Interviewer: The binder is a nanobody, and the surface it covers mixes strands and loops: oily isoleucines and a phenylalanine beside polar asparagines, plus loops carrying a lysine, a proline and a tyrosine. The target is the ATP synthase F1 complex delta/epsilon subunit N-terminal domain-containing protein, from a Bacillota bacterium. Residues are numbered straight along each chain, not by an antibody scheme.
Target sequence: MNNLFDVDIICDEKPTISFEATLINVKTSSGVRGIMANCDPVVAILIPSVIEIVKDNNRNKIRIGEGFLSFNKKATILVKDYEAI
Starting binder: QVQLQESGGGLVQAGGSLRLSCAVSGIIFSKSIMYWYRQAPGKQRELVAIIIGELLTNYADSAKGRFTISRDNTKNTVYLQMDNLKPEDTAVYYCNAYVGSTEYWGQGTQVTVSS

Co-folded model of the target and the binder:
Amino acid sequence: MNNLFDVDIICDEKPTISFEATLINVKTSSGVRGIMANCDPVVAILIPSVIEIVKDNNRNKIRIGEGFLSFNKKATILVKDYEAI
Amino acid sequence: QVQLQESGGGLVQAGGSLRLSCAVSGIIFSKSIMYWYRQAPGKQRELVAIIIGELLTNYADSAKGRFTISRDNTKNTVYLQMDNLKPEDTAVYYCNAYVGSTEYWGQGTQVTVSS
Repeated sequence: MNNLFDVDIICDEKPTISFEATLINVKTSSGVRGIMANCDPVVAILIPSVIEIVKDNNRNKIRIGEGFLSFNKKATILVKDYEAI
Repeated sequence: QVQLQESGGGLVQAGGSLRLSCAVSGIIFSKSIMYWYRQAPGKQRELVAIIIGELLTNYADSAKGRFTISRDNTKNTVYLQMDNLKPEDTAVYYCNAYVGSTEYWGQGTQVTVSS
């Protein structure tokens, strides 16, 4: 079963990062949220935090500043900065 | 100090293959985001490929299906495998990384694809 969805992380000062994921875990102003391909559309405010990206049973972490998430089959994450950790 | 050093460029016939390397020092390499860019004469520098950590990769449309970015954390090296090369791939290829907000570039390696 293919549960991949596209993710863009957009930042003014660094290149846009684009990749596929099976799950992203984010911290929003209203709590922690997991996003998967079958999730309903959502828009949320992201707080400065570490997002977790899962693909093929591997996990990667990216530190972000404050931003916004928009998801509708594709995740678009607008942030002030990002840094791989 | 952070240093990025590209190698592996050269002259190759169309349809051929080439592997670029970028040796990295002065950063915590295994978790870094590494980028390959290229710049053809008279054109703007363009993103070719990205690798985040070990497995998250993405490619410009012009590179999809032909180029593969990878890394070897034991050698602190990122690679760009370029297959089925075309004359339009002719460019100087650069590796790039950020440490905090500071951007670092290698000196570039020339790739020339003859018809």
How does the binder sit there?

Designer: Mostly through CDR2. The binder's Ile50 and Ile52 lie against the target's Ile17, and its Leu56 covers Phe19, Ile53, Asn60 and Lys55. CDR1 and CDR3 hold the loops. These structures, and every binding outcome we discuss, are computed, not measured. The parent sequence is the best design so far; an edit is carried forward only when it is predicted to improve on it.

Interviewer: The first step is Lys31Phe/Tyr35Asn/Glu54Thr/Gly100Ala. What do those residues do beforehand?

Designer: In CDR1, Lys31 rests on the target's Ile85, while Tyr35 touches Pro15 and hydrogen-bonds to Tyr82. Glu54 only skims Asn60. In CDR3, the backbone of Gly100 hydrogen-bonds to Lys14. The edited design ranks worse, so the parent sequence stays. The model finds no pose it trusts, so new contacts can't be read. Asparagine lacks tyrosine's ring, which may cost contact at Pro15, but four edits share the blame.

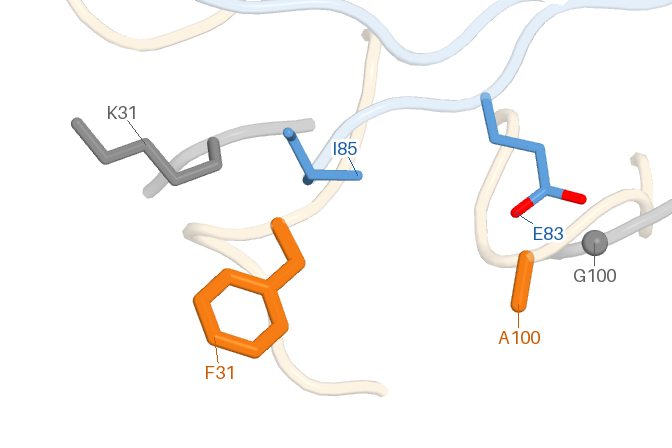
Lys31Phe and Gly100Ala near the target's Glu83 and Ile85, with old side chains gray, new ones orange and target residues blue. Dashes in these pictures mark polar contacts in a single prediction; the description keeps to bonds found in a majority of the models.

Interviewer: Now Leu55Ile/Thr57Ile, both in CDR2.

Designer: Leu55 sits against the target's Asn58, and Thr57 lightly touches Ser18 and Phe19. Predicted affinity is about level, and the parent sequence is kept. Ile55 reaches Asn60 as well as Asn58, but Ile57 holds nothing steadily, and a few contacts made by neighbouring binder residues disappear. Leucine and isoleucine are similar in size and oiliness, which may be why so little changes.

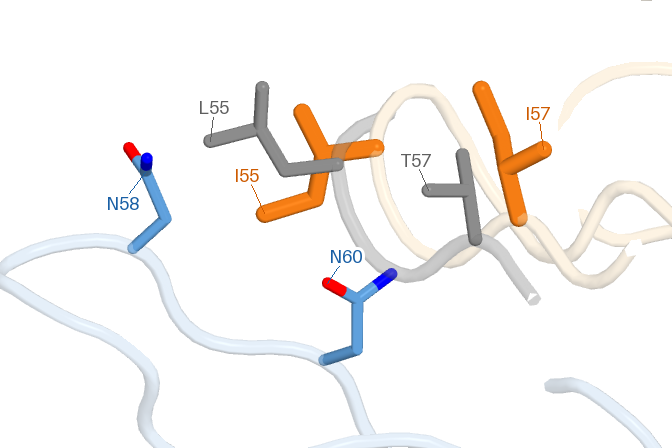
Leu55Ile and Thr57Ile, with the target's Asn58 and Asn60.

Interviewer: Next, Lys31Val/Ile33Met/Leu56Thr/Asn58Ser.

Designer: Lys31 still rests on Ile85, and Ile33 covers the target's Tyr82 and Ala84. Leu56 has the broad contact I described. Asn58 touches Ser18 and hydrogen-bonds to its backbone. With all four changed, the design is predicted to bind worse and is dropped. No reliable pose emerges. Threonine is smaller and more polar than leucine, a likely poor match for Phe19 and Ile53, though nothing here isolates it.

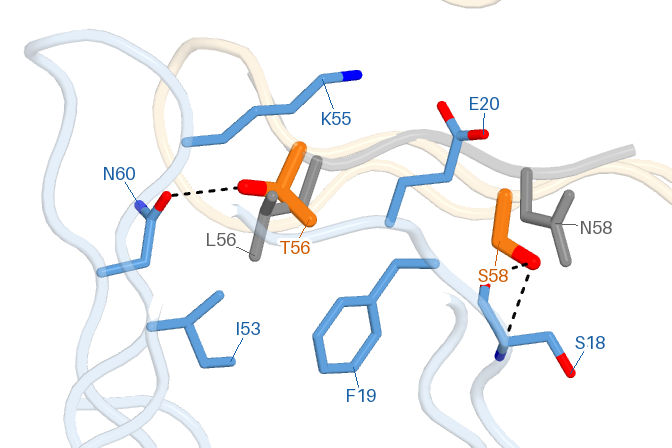
Leu56Thr and Asn58Ser, with the target's Ser18, Phe19, Glu20, Ile53, Lys55 and Asn60.

Interviewer: And Lys31Val/Ile33Phe/Ile50His/Ile52Gln?

Designer: Lys31 and Ile33 have the same roles as before. Ile50 presses on the target's Ile17, and Ile52 on Ile17, Phe19 and Ile62. This version is a poorer predicted binder, so the parent sequence is unchanged. Again the model can't place it with confidence. Histidine and glutamine bring polar groups to an oily patch, a plausible cost, but the four edits can't be separated.

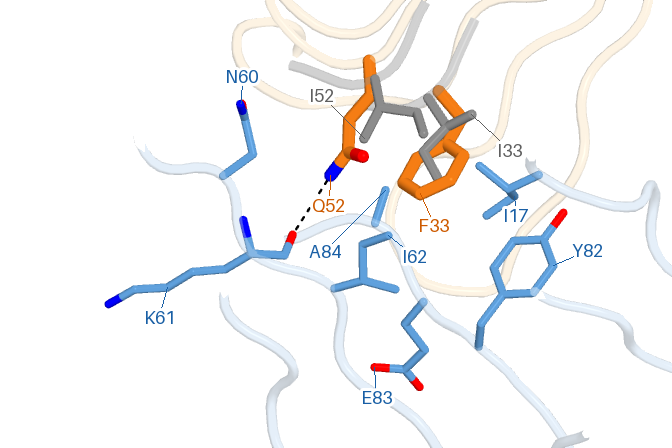
Ile33Phe and Ile52Gln, with the target's Ile17, Asn60, Lys61, Ile62, Tyr82, Glu83 and Ala84.

Interviewer: The same region again: Ile33Thr/Ile50Leu/Leu55Ile/Asn58Thr.

Designer: The old residues are those we have met: Ile33 on Tyr82 and Ala84, Ile50 on Ile17, Leu55 on Asn58, and Asn58 at Ser18. This combination ranks far better and becomes the parent sequence. Leu50 keeps Ile17, Ile55 touches the target's Asn58 and Asn60, and Thr58 retains the hydrogen bond to Ser18's backbone. Thr33 now only grazes its old partners, while the binder's unchanged Ile52 gains Tyr82 and Ala84, and Leu47 gains Pro15. The smaller Thr33 may leave room for Ile52, but the credit belongs to the group.

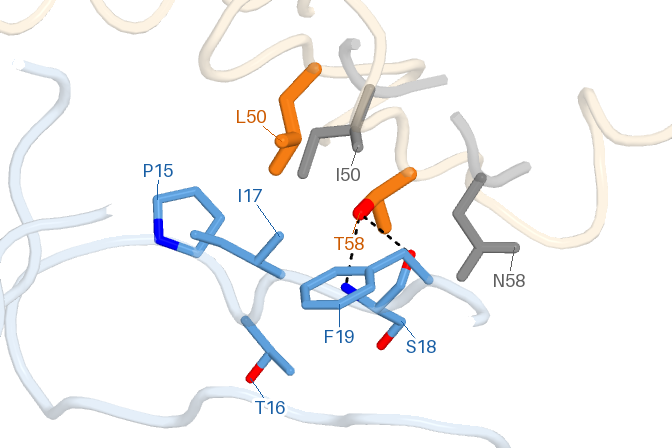
Asn58Thr and Ile50Leu, with the target's Pro15, Thr16, Ile17, Ser18 and Phe19.

Interviewer: Now a single edit, Ile55Arg.

Designer: Ile55 lies against the target's Asn58 and Asn60. Arg55 is more likely to bind, by the model, and is carried forward. Oddly, it keeps only the Asn58 contact, so the contact list doesn't explain the gain. Arginine's polar, charged end may simply suit these polar asparagines better than an oily side chain does.

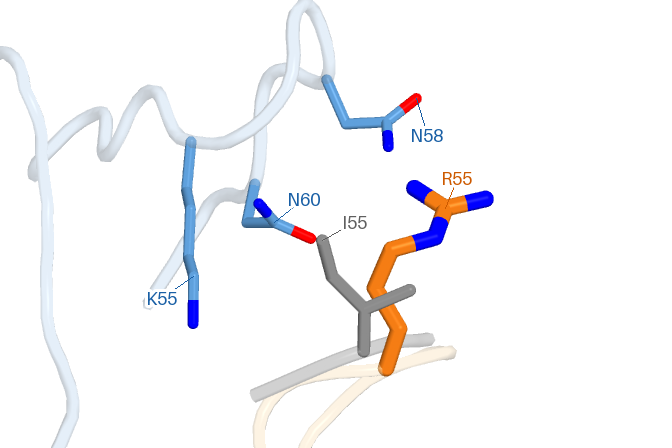
Ile55Arg, with the target's Lys55, Asn58 and Asn60.

Interviewer: Another single edit: Gly53Tyr.

Designer: Gly53, also in CDR2, has just a faint touch on the target's Ala84. With tyrosine there, predicted affinity is far lower, and the edit is rejected. The model no longer offers a trustworthy pose. Tyrosine is far bulkier than glycine, and there may be no room for it.

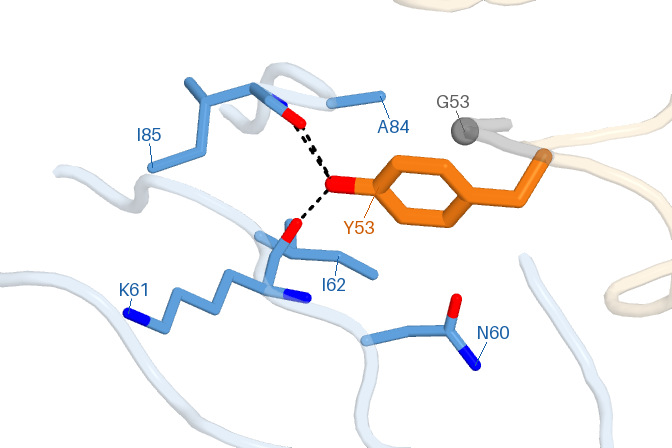
Gly53Tyr, with the target's Asn60, Lys61, Ile62, Ala84 and Ile85.

Interviewer: What about Lys31Glu/Tyr98Trp?

Designer: In this parent sequence Lys31 only brushes the target's Ala84 and Ile85, while Tyr98 in CDR3 leans on Lys14. The pair is predicted to bind far worse and goes no further. The pose is unreliable. Glu31 swaps a positive charge for a negative one close to the target's own Glu83, so repulsion is possible, but this step alone can't say which edit hurts.

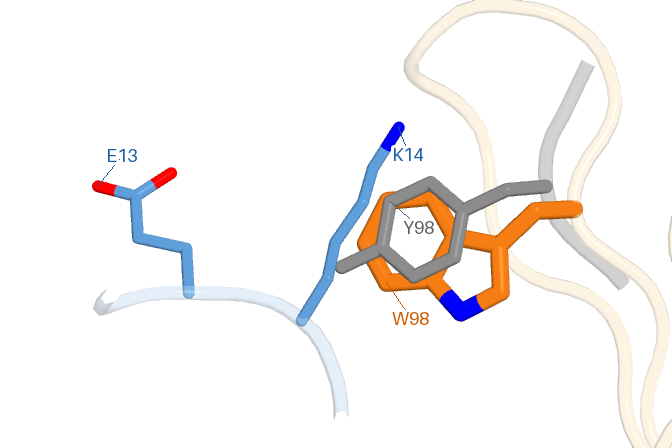
Tyr98Trp, with the target's Glu13 and Lys14.

Interviewer: Then Ser32Asp/Arg55Asn/Tyr98Asp/Gly100Leu.

Designer: Ser32 grazes Ala84, Arg55 touches the target's Asn58, Tyr98 leans on Lys14, and Gly100 gives its backbone hydrogen bond to Lys14. The result is a far poorer predicted binder, and the parent sequence stands. This time there is a pose to read. Asn55 actually gains contacts, with hydrogen bonds to Asn60 and to the backbone of the target's Lys55. Yet Leu100 loses the Lys14 bond, Asp98 hardly meets Lys14, and Tyr35 lets go of Pro15 and Tyr82. Aspartate is much smaller than tyrosine, which may weaken the hold on that loop.

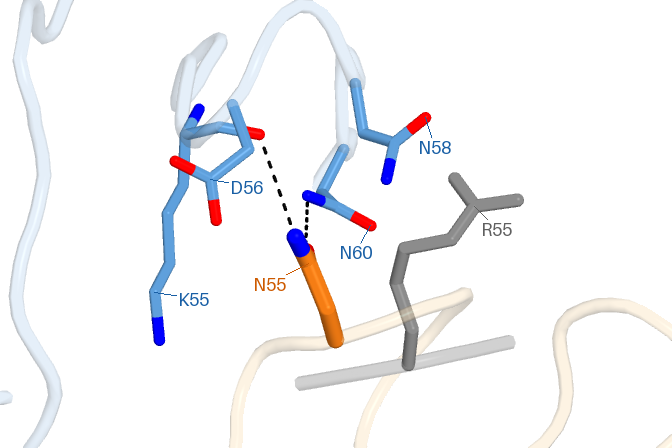
Arg55Asn, with the target's Lys55, Asp56, Asn58 and Asn60.

Interviewer: Gly53Gln/Arg55Leu/Thr58Ile/Tyr98Lys is another group of four.

Designer: Gly53, Arg55 and Tyr98 have the contacts just described, and Thr58 touches Ser18 and hydrogen-bonds to its backbone. By the model, the edited design is far less likely to bind, and it is set aside without a dependable pose. Isoleucine's side chain can't hydrogen-bond, so Ile58 must give up the link to Ser18. Lys98 also faces the target's Lys14, so the blame stays shared.

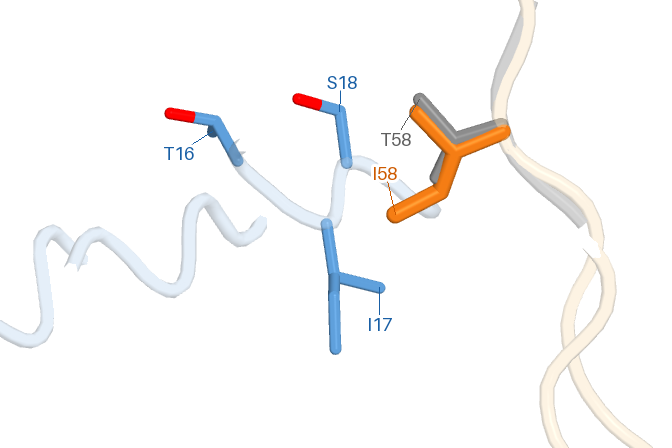
Thr58Ile, laid onto the earlier design's pose, with the target's Thr16, Ile17 and Ser18.

Interviewer: Next, Leu50Val/Ile52Tyr/Thr57Tyr/Tyr98Phe.

Designer: Leu50 rests on Ile17, and Ile52 now spans Ile17, Ile62, Tyr82 and Ala84. Thr57 grazes Ser18 and Phe19, and Tyr98 is on Lys14. The set ranks far worse, leaving the parent sequence as it was. No pose is credible enough to interpret. Tyr52 is much larger than the isoleucine it replaces and may not fit among those four residues, but no edit is tested alone.

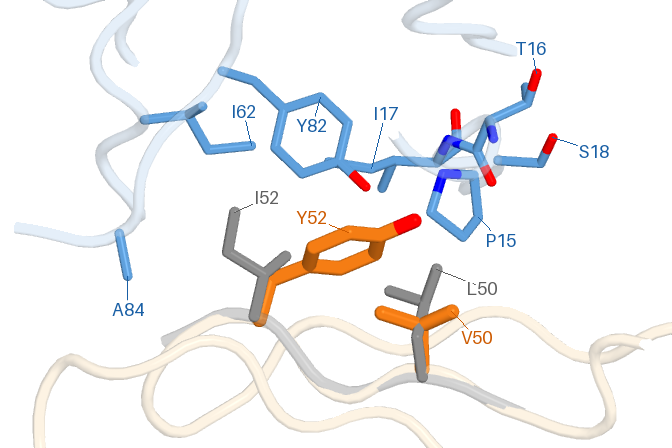
Ile52Tyr and Leu50Val, laid onto the earlier design's pose, with the target's Pro15, Thr16, Ile17, Ser18, Ile62, Tyr82 and Ala84.

Interviewer: And Leu50Val/Arg55Gly/Thr58Asp/Gly100Thr?

Designer: These replace the contacts to Ile17, to the target's Asn58, to Ser18, and the backbone bond to Lys14. Predicted affinity falls a long way, and the edits are discarded. The model can't settle the complex. Gly55 has no side chain with which to replace arginine's contact, one likely loss among several.

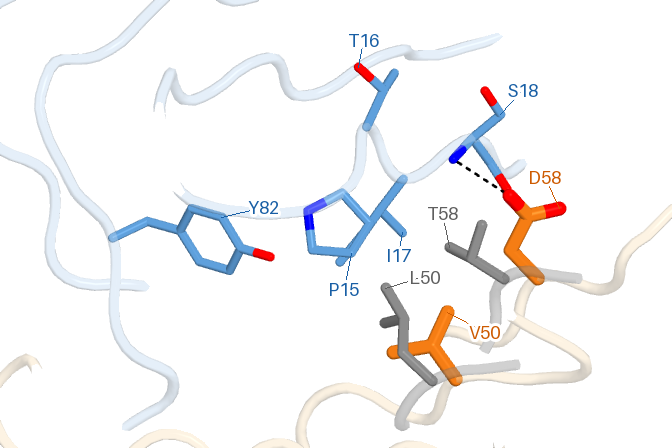
Thr58Asp and Leu50Val, with the target's Pro15, Thr16, Ile17, Ser18 and Tyr82.

Interviewer: A smaller change now: Leu56Ser/Thr58Ser.

Designer: Leu56 covers Phe19, Ile53, Asn60 and Ile62 on the target, and Thr58 holds Ser18. The double edit is predicted to bind far worse, so it isn't kept. Its pose can't be trusted either. Serine is small and polar, so Ser56 probably leaves that oily patch poorly covered; Ser58 may contribute too.

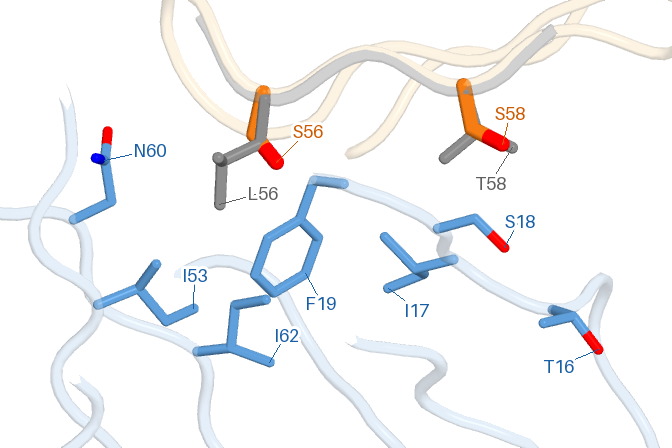
Leu56Ser and Thr58Ser, laid onto the earlier design's pose, with the target's Thr16, Ile17, Ser18, Phe19, Ile53, Asn60 and Ile62.

Interviewer: Positions 53 and 56 return in Gly53Ser/Leu56Ile.

Designer: Gly53 still only grazes Ala84, and Leu56 has the four partners just listed. The pair is a better predicted binder and becomes the parent sequence. Ser53 hydrogen-bonds to Asn60, while Ile56 keeps Phe19, Ile53 and Asn60 but loses Ile62. Serine is small and polar, which may suit a spot beside an asparagine, though the two edits aren't separated.

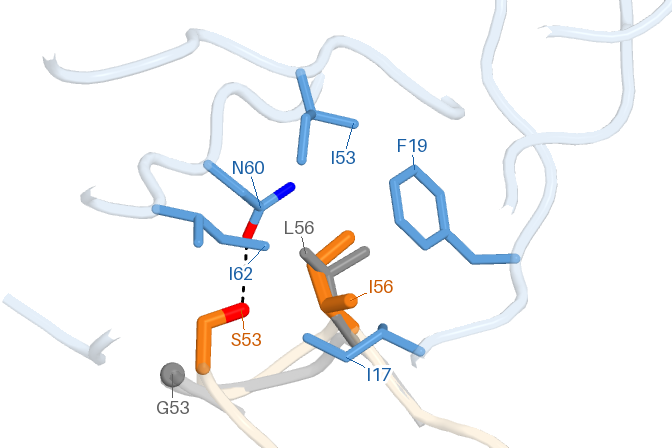
Leu56Ile and Gly53Ser, with the target's Ile17, Phe19, Ile53, Asn60 and Ile62.

Interviewer: Now Leu50Ile/Tyr98Trp.

Designer: Leu50 sits on Ile17. Tyr98 leans on Lys14 and, in this parent sequence, its side chain also hydrogen-bonds to the backbone of Glu13. The edited design ranks about the same, so nothing is carried forward. Ile50 moves its contact to Pro15, and Trp98 keeps Lys14 but not the Glu13 bond. Both swaps preserve the general character of the side chain, oily or aromatic, which may explain the small effect.

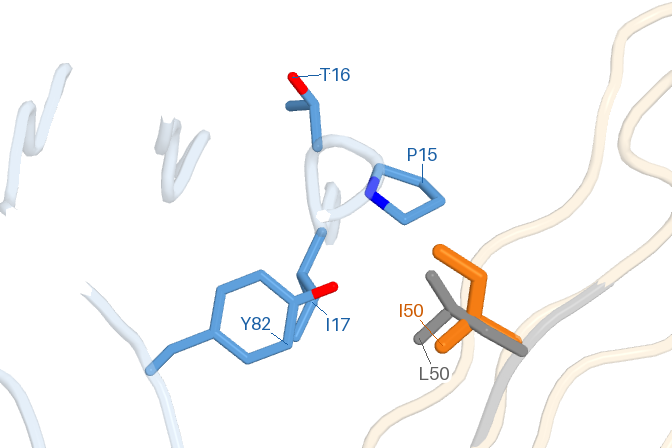
Leu50Ile, with the target's Pro15, Thr16, Ile17 and Tyr82.

Interviewer: And Tyr98Trp by itself?

Designer: The starting contacts are the same: Lys14 and the backbone of Glu13. Once more there is no real change in predicted binding, and the parent sequence remains. Trp98 still covers Lys14 but loses the Glu13 bond, and Ser53's bond to Asn60 vanishes too. A large aromatic ring at 98 may matter more than that one hydrogen bond. This also casts suspicion on Glu31 in the earlier pairing with Trp98, although the parent sequence was different then.

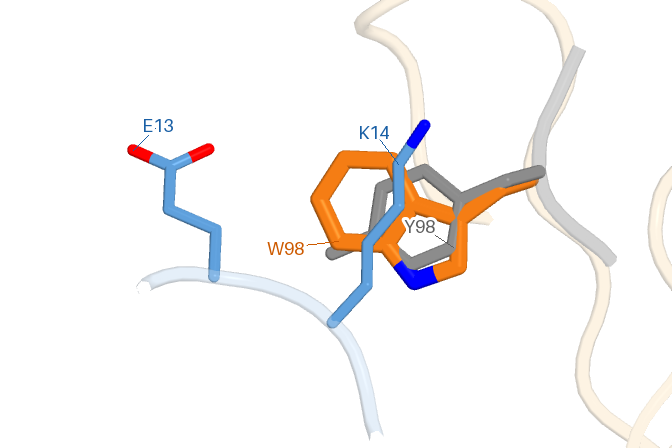
Tyr98Trp, with the target's Glu13 and Lys14.

Interviewer: So which sequence comes out best overall?

Designer: The one from Gly53Ser/Leu56Ile, which ranks far better than the starting binder.
Best design: QVQLQESGGGLVQAGGSLRLSCAVSGIIFSKSTMYWYRQAPGKQRELVALIISERITTYADSAKGRFTISRDNTKNTVYLQMDNLKPEDTAVYYCNAYVGSTEYWGQGTQVTVSS

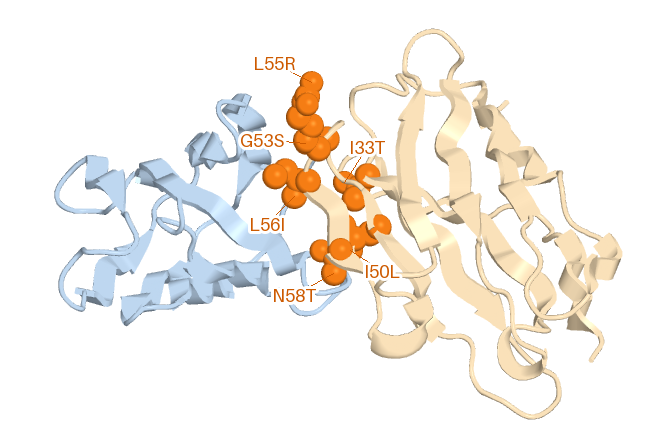
The whole complex, with the target pale blue, the binder pale orange, and side chains that differ from the start shown as orange spheres.

Interviewer: What does this target want from a binder?

Designer: The predictions favor an oily CDR2 core. Position 50 does well with leucine or isoleucine on Ile17 or Pro15, and 52 with isoleucine. At 56, leucine or isoleucine covers Phe19 and Ile53; serine and threonine appear only in losing groups. Position 58 favors threonine, bonded to Ser18's backbone. Position 53 should stay small: tyrosine alone is predicted to be very harmful. At 55, arginine beats isoleucine in a direct test.

Around that core, keep Tyr35 on Pro15 and Tyr82, a tyrosine or tryptophan at 98 over Lys14, and Gly100 for its backbone bond. Replacements at 35 and 100 were tried only in losing groups, so that advice is tentative. Avoid a negative charge at 31, a likely but unproven culprit, and avoid polar or bulky side chains in place of the isoleucine at 52.